# Side-chain replacements in a minibinder against a Paenibacillus cupin

The target is a cupin domain-containing protein from Paenibacillus, and the sequence used here may represent one domain of it.

Target sequence: MSLACLNHLQPAVSGAGLEGTLFIAQDVNLYLSRLEKGQQLDYPQQEERRTHIYVVSGHVEVTCQDGNFQLGPGDAARIHKSCHLKLQATGNEDVSELVLADLS

The site lies largely on the target's β-strands, where Val28, Leu30, Val99, Ala101 and Leu103 offer a nonpolar surface alongside His52 and Tyr54. The target also presents a basic cluster around Arg50, Arg78 and His80, an acidic Glu97, and loop residues including Leu22, Ile24 and Gln26. The binder has 75 residues and meets this site through its second and third helices and adjoining loops.

Starting binder: NKSKEAKKMLKEFAEKVKKNELSEKEIMKGAAEIIKNADDSDEELIHGAKILVGYRNKPPKELKKIADEILKKLQ

Predicted structure:
């Protein structure tokens, strides 16, 4: 696990040539993050893209324009509409760990 | 068909994980390929790929166990 993903969405795999990533010849970007308690990330989902989220450990609240929902350990979400996403660690855990994939 | 190809990809991927044949980076890339190529309605295939990314840094014994569980669900 890398400190580079602490309170940050760290790109790990990218079809767009994001720096420091393993290349994939498909339109998908995979990000990793570890969020300290109470920390929040913003992910401005672009038009015509989809977002997949998986919580490895901890608790993450996902908020978009028209609502929010909670993800616990092992939970996943799919977000098919363009939306400015906010991801917040909401549990009592010191750290919550998540995976985010952004794809066309 | 897209669903059949994605299922085959996940099976082959999980077998390699089970045999400890993939590095952490290879696990992440393989999972991204499955997530991109699976039909959105194939929730179990996409979920299996997400789990393997989440467990990418676990000891080989744990990875083998989770890969086995994924493979059993695909039978």
């Amino acid at each position: 696990m890398s400190l580079a993903c602490l309170n940050h969405l760290q790109p790990a795999v990218s079809g767009a040539g994001l720096e420091g990533t393993l290349f994939i010849a498909q339109d998908v970007n995979l990000y990793l993050s570890r969020l300290e308690k109470g920390q929040q990330l913003d992910y401005p989902q672009q038009e015509e893209r989809r977002t997949h989220i998986y919580v490895v450990s901890g608790h993450v609240e996902v908020t978009c324009q028209d609502g929010n929902f909670q993800l616990g350990p092992g939970d996943a979400a799919r977000i098919h509409k363009s939306c400015h996403l906010k991801l917040q660690a909401t549990g009592n855990e010191d750290v919550s760990e998540l995976v985010l994939a952004d794809l066309s | 068909n897209k669903s059949k190809e994605a299922k085959k990809m996940l099976k082959e991927f999980a077998e390699k994980v089970k045999k400890n044949e993939l590095s952490e980076k290879e696990i992440m890339k393989g999972a991204a390929e499955i997530i991109k190529n699976a039909d959105d309605s194939d929730e179990e295939l996409i979920h299996g790929a997400k789990i393997l990314v989440g467990y990418r840094n676990k000891p080989p014994k744990e990875l083998k166990k989770i890969a086995d569980e994924i493979l059993k669900k695909l039978q």

All structures and outcomes here come from computation, and none reflects a measured affinity. Each variant is built on, and compared with, the working design, meaning the best design up to that point.

## I46M + H47F

With I46M + H47F, the modelled interface deteriorates. In the starting binder, Ile46 rests against target His52 and His47 against target Tyr54. The variant has no reliably predicted pose, so its contacts cannot explain the decline, and the starting design is kept.

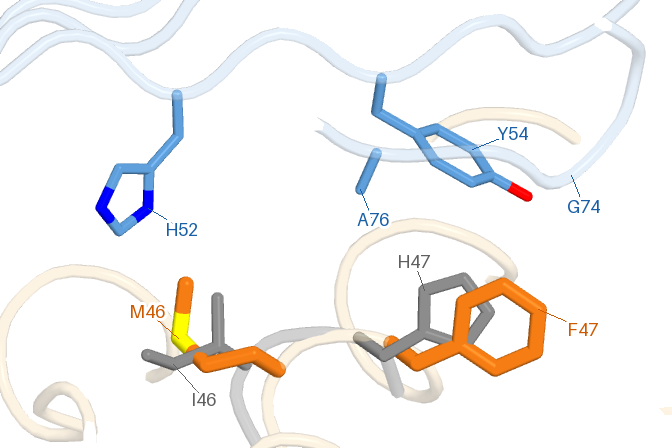
Binder replacements I46M and H47F near target His52 and Tyr54, with old side chains gray, new ones orange and target residues blue. Dashes in these pictures mark polar contacts in a single prediction; the discussion ignores those that don't recur across predictions.

## K36Q + Y55H

K36Q + Y55H scores far above the starting design. Binder Lys36 sits close to the like charge of target Arg50. Glutamine removes that charge while still packing against target Gln26, Val28 and Leu103 and hydrogen bonding to Ser104. On the third helix, binder Tyr55 only grazes target Tyr54, whereas histidine packs against it and forms a hydrogen bond.

Relief of repulsion and the new polar contact are both plausible contributors, and this variant cannot separate them. Both replacements enter the working design.

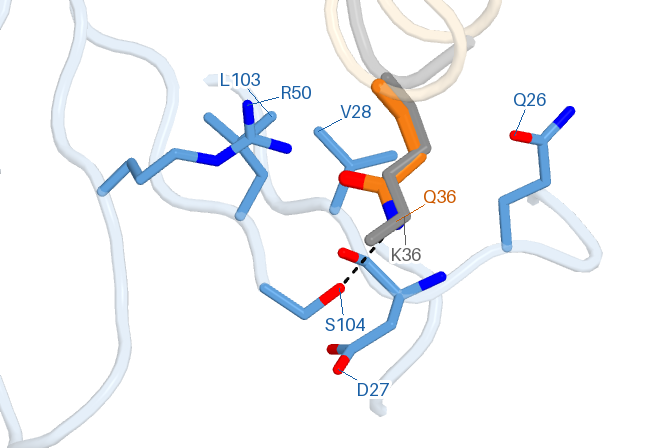
Binder K36Q with target Gln26, Val28, Arg50, Leu103 and Ser104.

## D40E + K50L

The modelled interaction gets stronger with D40E + K50L. Binder Lys50 hydrogen bonds to target His52 and the Ala77 backbone. Leucine gives up those bonds and packs against His52 and Ala101, which may suit this partly nonpolar surface better than a buried charge does.

In the binder's loop, Glu40 stays against target Arg50 and His80, though in this model it lacks the aspartate's salt bridge to the first and hydrogen bond to the second. Binder His47 gains a hydrogen bond to target His52. The pair is carried forward, with the credit unassigned.

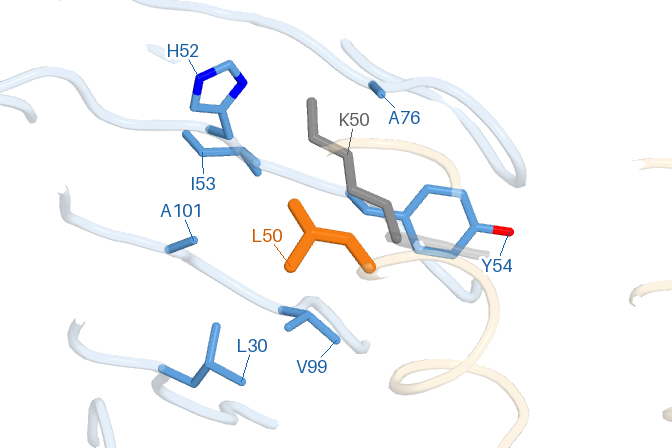
Binder K50L with target Leu30, His52, Tyr54, Val99 and Ala101.

## I51V

I51V scores about level with the working design. Both isoleucine and valine at binder position 51 lean on target Tyr54, so the extra methyl group appears dispensable. Binder His47 loses its contacts with target His52 and Ala77 at no evident cost. Ile51 stays.

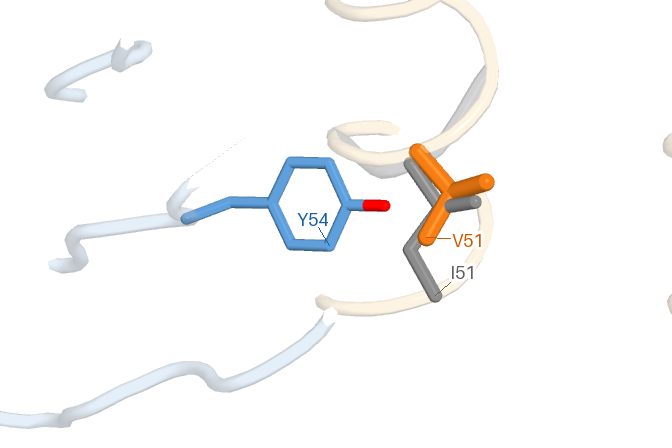
Binder I51V beside target Tyr54.

## Q36L + D39E

Q36L + D39E leaves the modelled interface essentially unchanged. Binder Leu36 packs against target Gln26 and Val28 just as glutamine does, suggesting that the amide is not essential in this background. Binder Asp39 has no consistent partner, and glutamate only brushes target Arg50. Neither replacement is kept.

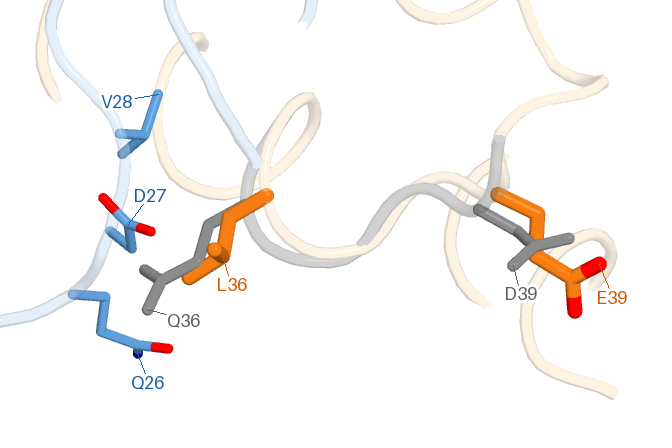
Binder Q36L and D39E, with target Gln26, Asp27 and Val28.

## D39E

On its own, D39E is computed to be neutral. The longer binder side chain again reaches only the edge of target Arg50, without forming a salt bridge. This also implies that Q36L has little effect in the preceding pair. The working design keeps Asp39.

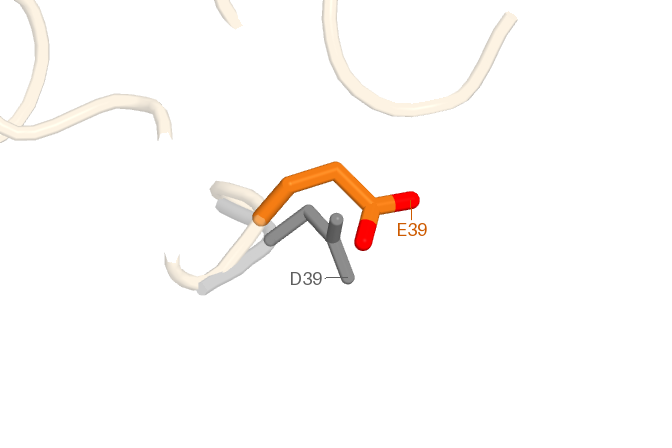
Binder D39E, with no target residue close enough to be drawn.

## E43Q + I51P

E43Q + I51P is computed to be unfavorable. Binder Glu43 forms a salt bridge with target Arg78, and glutamine keeps the packing but loses the charge pairing. Binder Pro51 still meets target Tyr54, but proline lacks the backbone NH that a helix needs, and neighboring Leu50 loses contact with target His52. Either the missing charge or helix strain could be responsible, and both replacements are dropped.

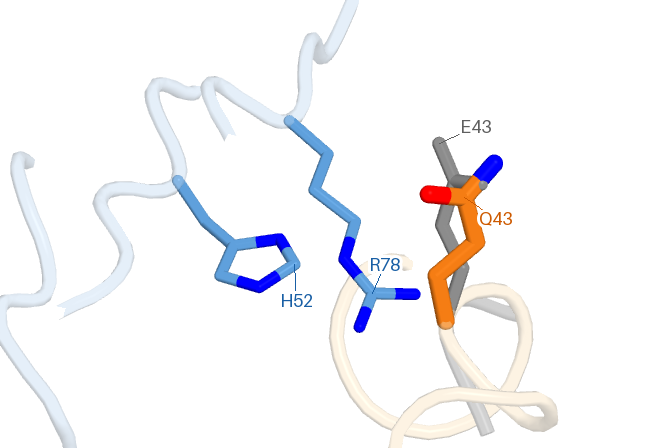
Binder E43Q with target His52 and Arg78.

## F13L

F13L makes no appreciable difference to the modelled interaction. Position 13 lies in the binder's first helix, where neither side chain makes a lasting contact with the target. Binder His47 shifts from target His52 toward Tyr54, again without apparent penalty. Phe13 remains.

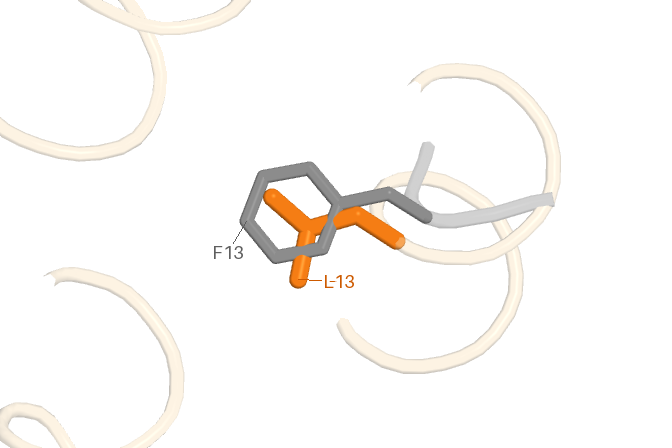
Binder F13L, with no target residue near enough to appear.

## H47N + L50K

The modelled interaction gets weaker with H47N + L50K. Binder His47 packs against target His52, Ala76 and Ala77, whereas asparagine scarcely reaches Ala76. Binder Lys50 recovers its hydrogen bonds to target His52 and the Ala77 backbone but loses leucine's contact with Ala101.

The result fits a preference for nonpolar packing at position 50, although the smaller residue at 47 may also matter. The working design is unchanged.

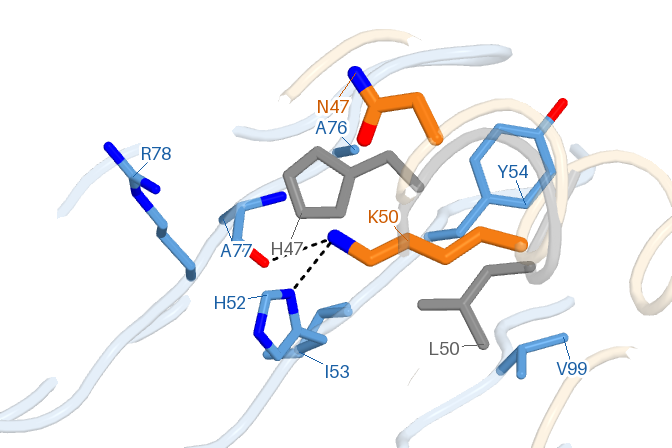
Binder H47N and L50K with target His52, Tyr54, Ala76 and Ala77.

## I35L + Q36N

I35L + Q36N scores much the same as the working design. Binder Leu35 keeps isoleucine's contact with target Val28 and adds Leu103, while binder Asn36 keeps glutamine's packing and hydrogen bonds to the target Asp27 backbone. Lost contacts at binder Ala32 and His47 may offset these additions. The pair is not adopted.

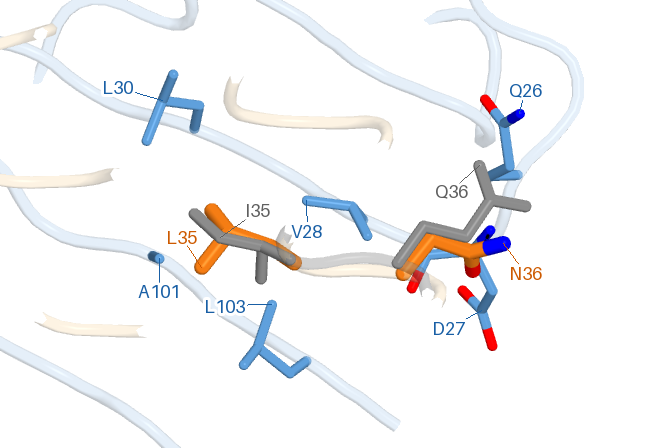
Binder I35L and Q36N with target Gln26, Asp27, Val28 and Leu103.

## I35L

With I35L alone, the modelled interface holds steady. Binder Leu35 again reaches target Val28 and Leu103, with the same losses at binder Ala32 and His47. This nonpolar patch seems to accept either isomer, and Q36N appears to add little in the preceding pair. Ile35 is retained.

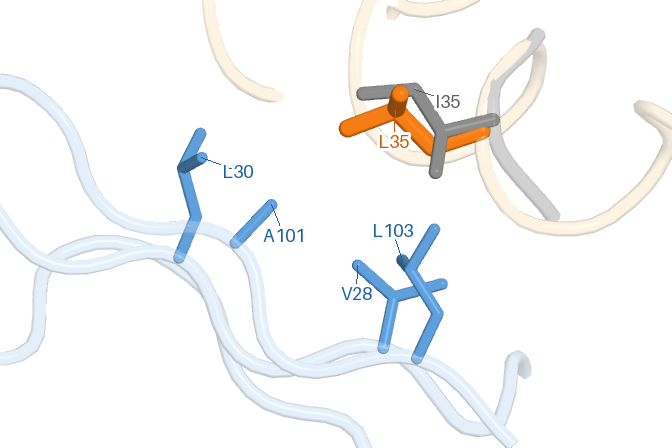
Binder I35L with target Val28, Leu30, Ala101 and Leu103.

## L50W

L50W improves the modelled interface. Binder Leu50 touches target His52 and Ala101, and tryptophan keeps both while extending to Tyr54 and Val99. The broad indole ring probably covers this mixed aromatic and aliphatic surface more fully. On the second helix, binder Lys25 gains a hydrogen bond to the target Gly20 backbone, and binder Met28 gains packing against target Ala12 and Leu30.

As the only replacement, L50W earns the credit and joins the working design. In this model, binder Glu40 forms salt bridges with target Arg50 and Arg78, and binder Gln36 hydrogen bonds to target Arg50 and Ser104.

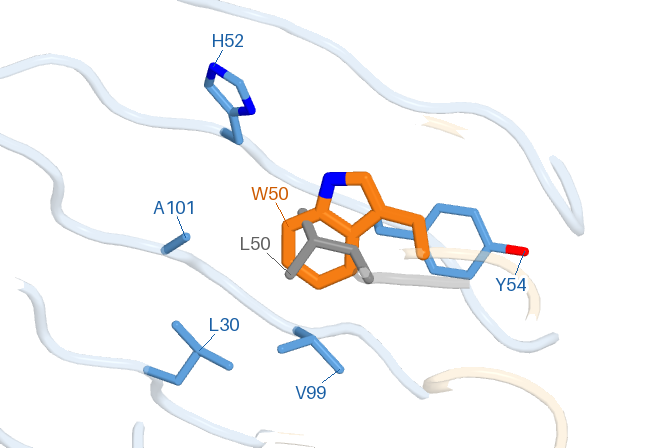
Binder L50W with target Leu30, His52, Tyr54, Val99 and Ala101.

## A32P + Q36S

A32P + Q36S scores below the working design. Binder Pro32 keeps alanine's contact with target Leu30 but trades Val28 for Ile24, and it may distort the second helix. Binder Ser36 only packs against target Gln26, giving up glutamine's hydrogen bonds to Arg50 and Ser104. Either change could account for the decline, and neither is kept.

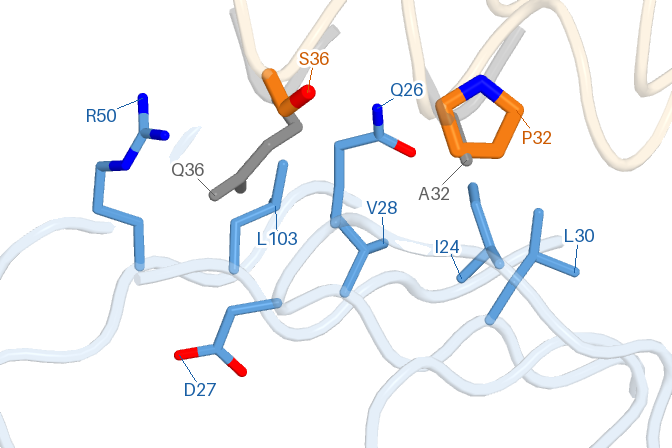
Binder A32P and Q36S with target Ile24, Gln26, Val28, Leu30 and Arg50.

## K25V + W50F

The modelled interface deteriorates sharply with K25V + W50F. Binder Val25 still rests on target Leu22 but cannot make lysine's hydrogen bond to the Gly20 backbone. Binder Phe50 touches the same target residues as tryptophan, though with a smaller ring, and binder Met28 loses its packing against target Ala12 and Leu30.

A looser fit along the second helix is a possible cause, but the loss cannot be pinned on one replacement. Lys25 and Trp50 stay.

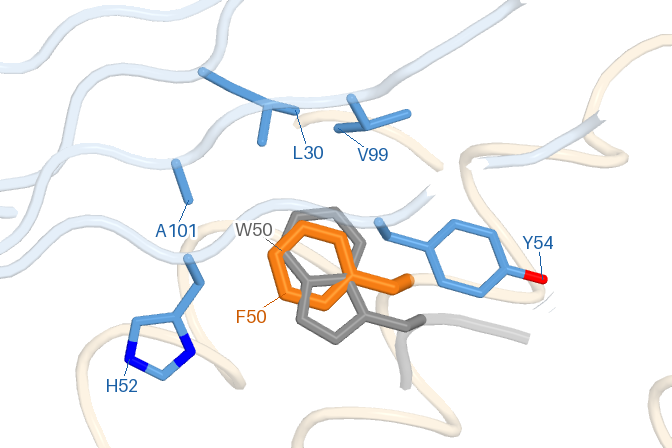
Binder W50F with target Leu30, His52, Tyr54, Val99 and Ala101.

## S41G + W50M

For S41G + W50M, the modelled interaction gets weaker. Binder position 41 only skims target Arg78 with either residue, though glycine may loosen the loop. Binder Met50 keeps tryptophan's partners and adds target Ile53 and Leu100, but the pose shifts, and binder Lys25 and Met28 lose the contacts they gained with L50W. Touching more residues need not mean a better fit, and the variant is set aside.

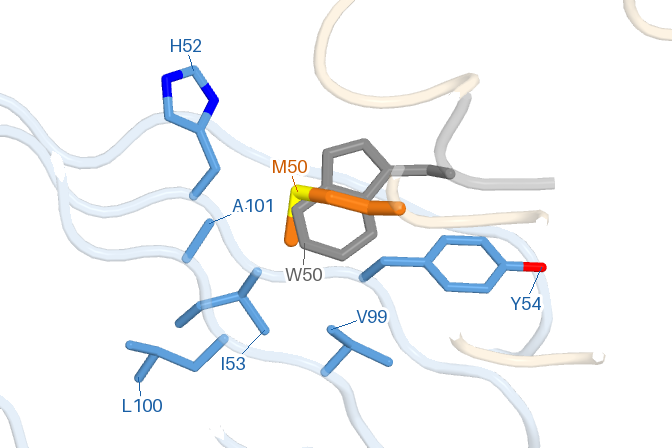
Binder W50M with target His52, Ile53, Tyr54, Val99, Leu100 and Ala101.

## E40D + W50M

E40D + W50M also scores below the working design. Binder Asp40 preserves the salt bridges to target Arg50 and Arg78 but loses glutamate's hydrogen bonds to His52 and His80. Binder Met50 makes the same contacts as in the preceding variant.

The losses at binder Lys25 and Met28 recur, which suggests that tryptophan helps seat the second helix, although methionine is never tested alone. Neither replacement is carried forward.

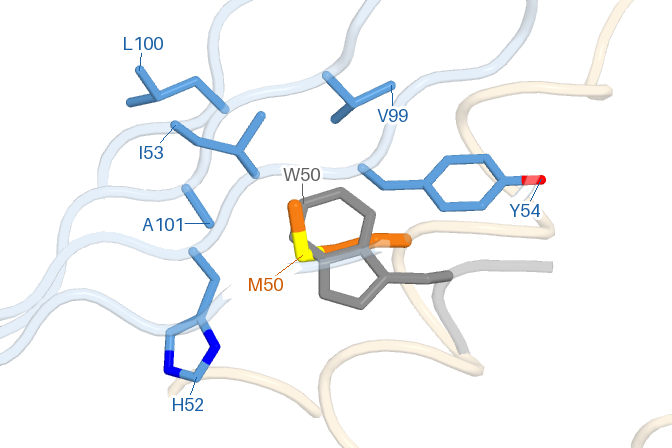
Binder W50M against target His52, Tyr54, Val99 and Ala101.

## E40D + R56A

E40D + R56A is computed to be strongly unfavorable. Binder Ala56 cannot replace arginine's salt bridge to target Glu97 and makes no steady contact. Binder Asp40 still pairs with target Arg50 and hydrogen bonds to His80, but loses the Arg78 salt bridge and the His52 hydrogen bond. Weakening charge pairs in separate parts of the site may explain the size of the drop. The working design stands.

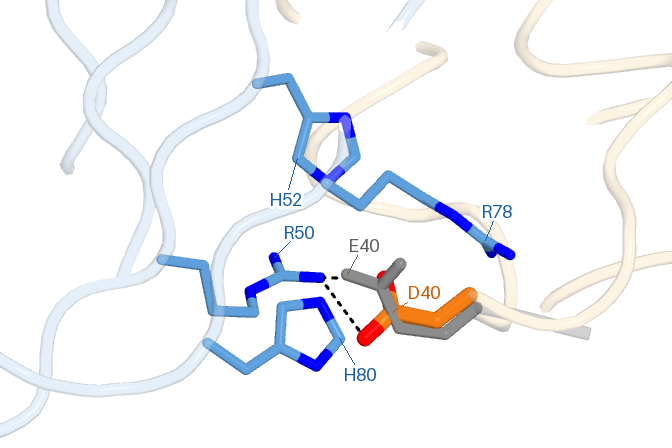
Binder E40D with target Arg50, His52, Arg78 and His80.

## E40Q + E43A

With E40Q + E43A, the modelled interaction gets much weaker. Binder Gln40 makes only a glancing contact with target Arg50, in place of glutamate's network of salt bridges and hydrogen bonds. Binder Ala43 loses target Arg78 altogether. Since glutamine is close to glutamate in size, the collapse at position 40 suggests that charge matters here, though the effects of the two replacements are not separated. Both glutamates stay.

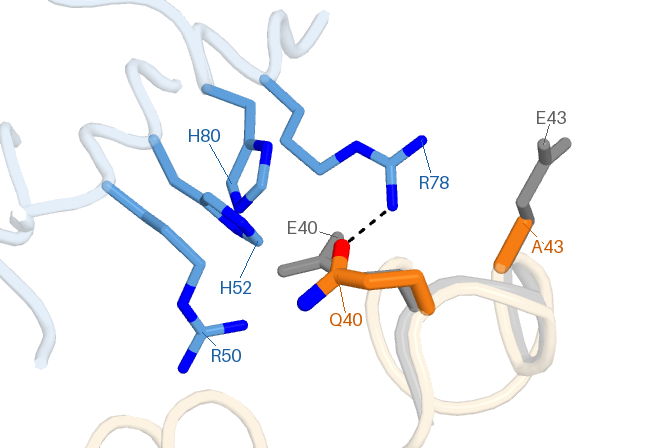
Binder E40Q and E43A with target Arg50, His52, Arg78 and His80.

## N20G + K29A

N20G + K29A scores on a par with the working design. Binder loop position 20 has no consistent target contact before or after. Binder Ala29 still touches target Val13 but loses lysine's packing against Leu22 and Ile24 and its hydrogen bond to the Phe23 backbone. Those contacts may be worth little, or a new hydrogen bond from binder Glu33 to target Gln26 may compensate. The pair is not adopted.

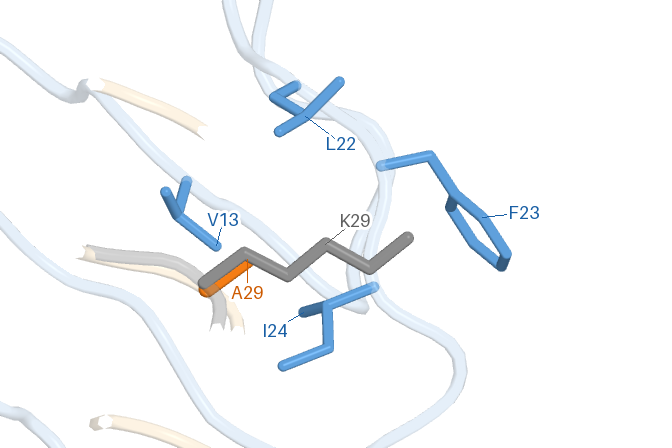
Binder K29A with target Val13, Leu22, Phe23 and Ile24.

## The final design

The best design overall is the one reached with L50W, which differs from the start by K36Q + D40E + K50W + Y55H. It scores far above the starting binder, and its interface is predicted with confidence.

Final binder: NKSKEAKKMLKEFAEKVKKNELSEKEIMKGAAEIIQNADESDEELIHGAWILVGHRNKPPKELKKIADEILKKLQ

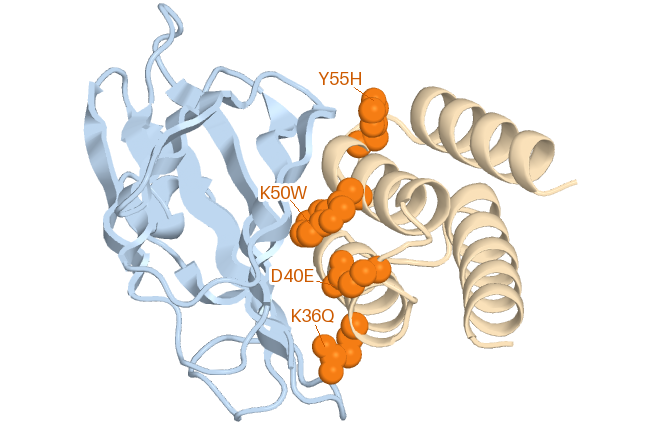
The final complex, with the target pale blue, the binder pale orange and side chains that differ from the start shown as orange spheres.

## What the target wants from a binder

The predictions favor a large aromatic side chain at binder position 50, lying across target His52, Tyr54, Val99 and Ala101. Tryptophan there has the most direct support of any replacement. Binder Met28, Ala32, Ile35 and Ile46 supply further nonpolar packing, and leucine serves equally well at 35.

Around that center, the predictions favor complementary charges: binder Glu40 and Glu43 facing the target's basic cluster, and binder Arg56 facing target Glu97. They also favor an uncharged residue at binder position 36, where glutamine can hydrogen bond to target Arg50 and Ser104, and keeping binder Lys25 for the target Gly20 backbone. These preferences rest on paired replacements and are less certain. Binder His55 is part of a large gain but has no steady contact in the final model, so its role remains open.

The changes to avoid, as far as these predictions go, are removing the paired charges, shrinking Trp50, placing lysine at binder position 36 or 50, and putting proline in the contacting helices. The replacements tried at binder positions 13, 20, 29 and 39, along with valine at 51, are computed to change little.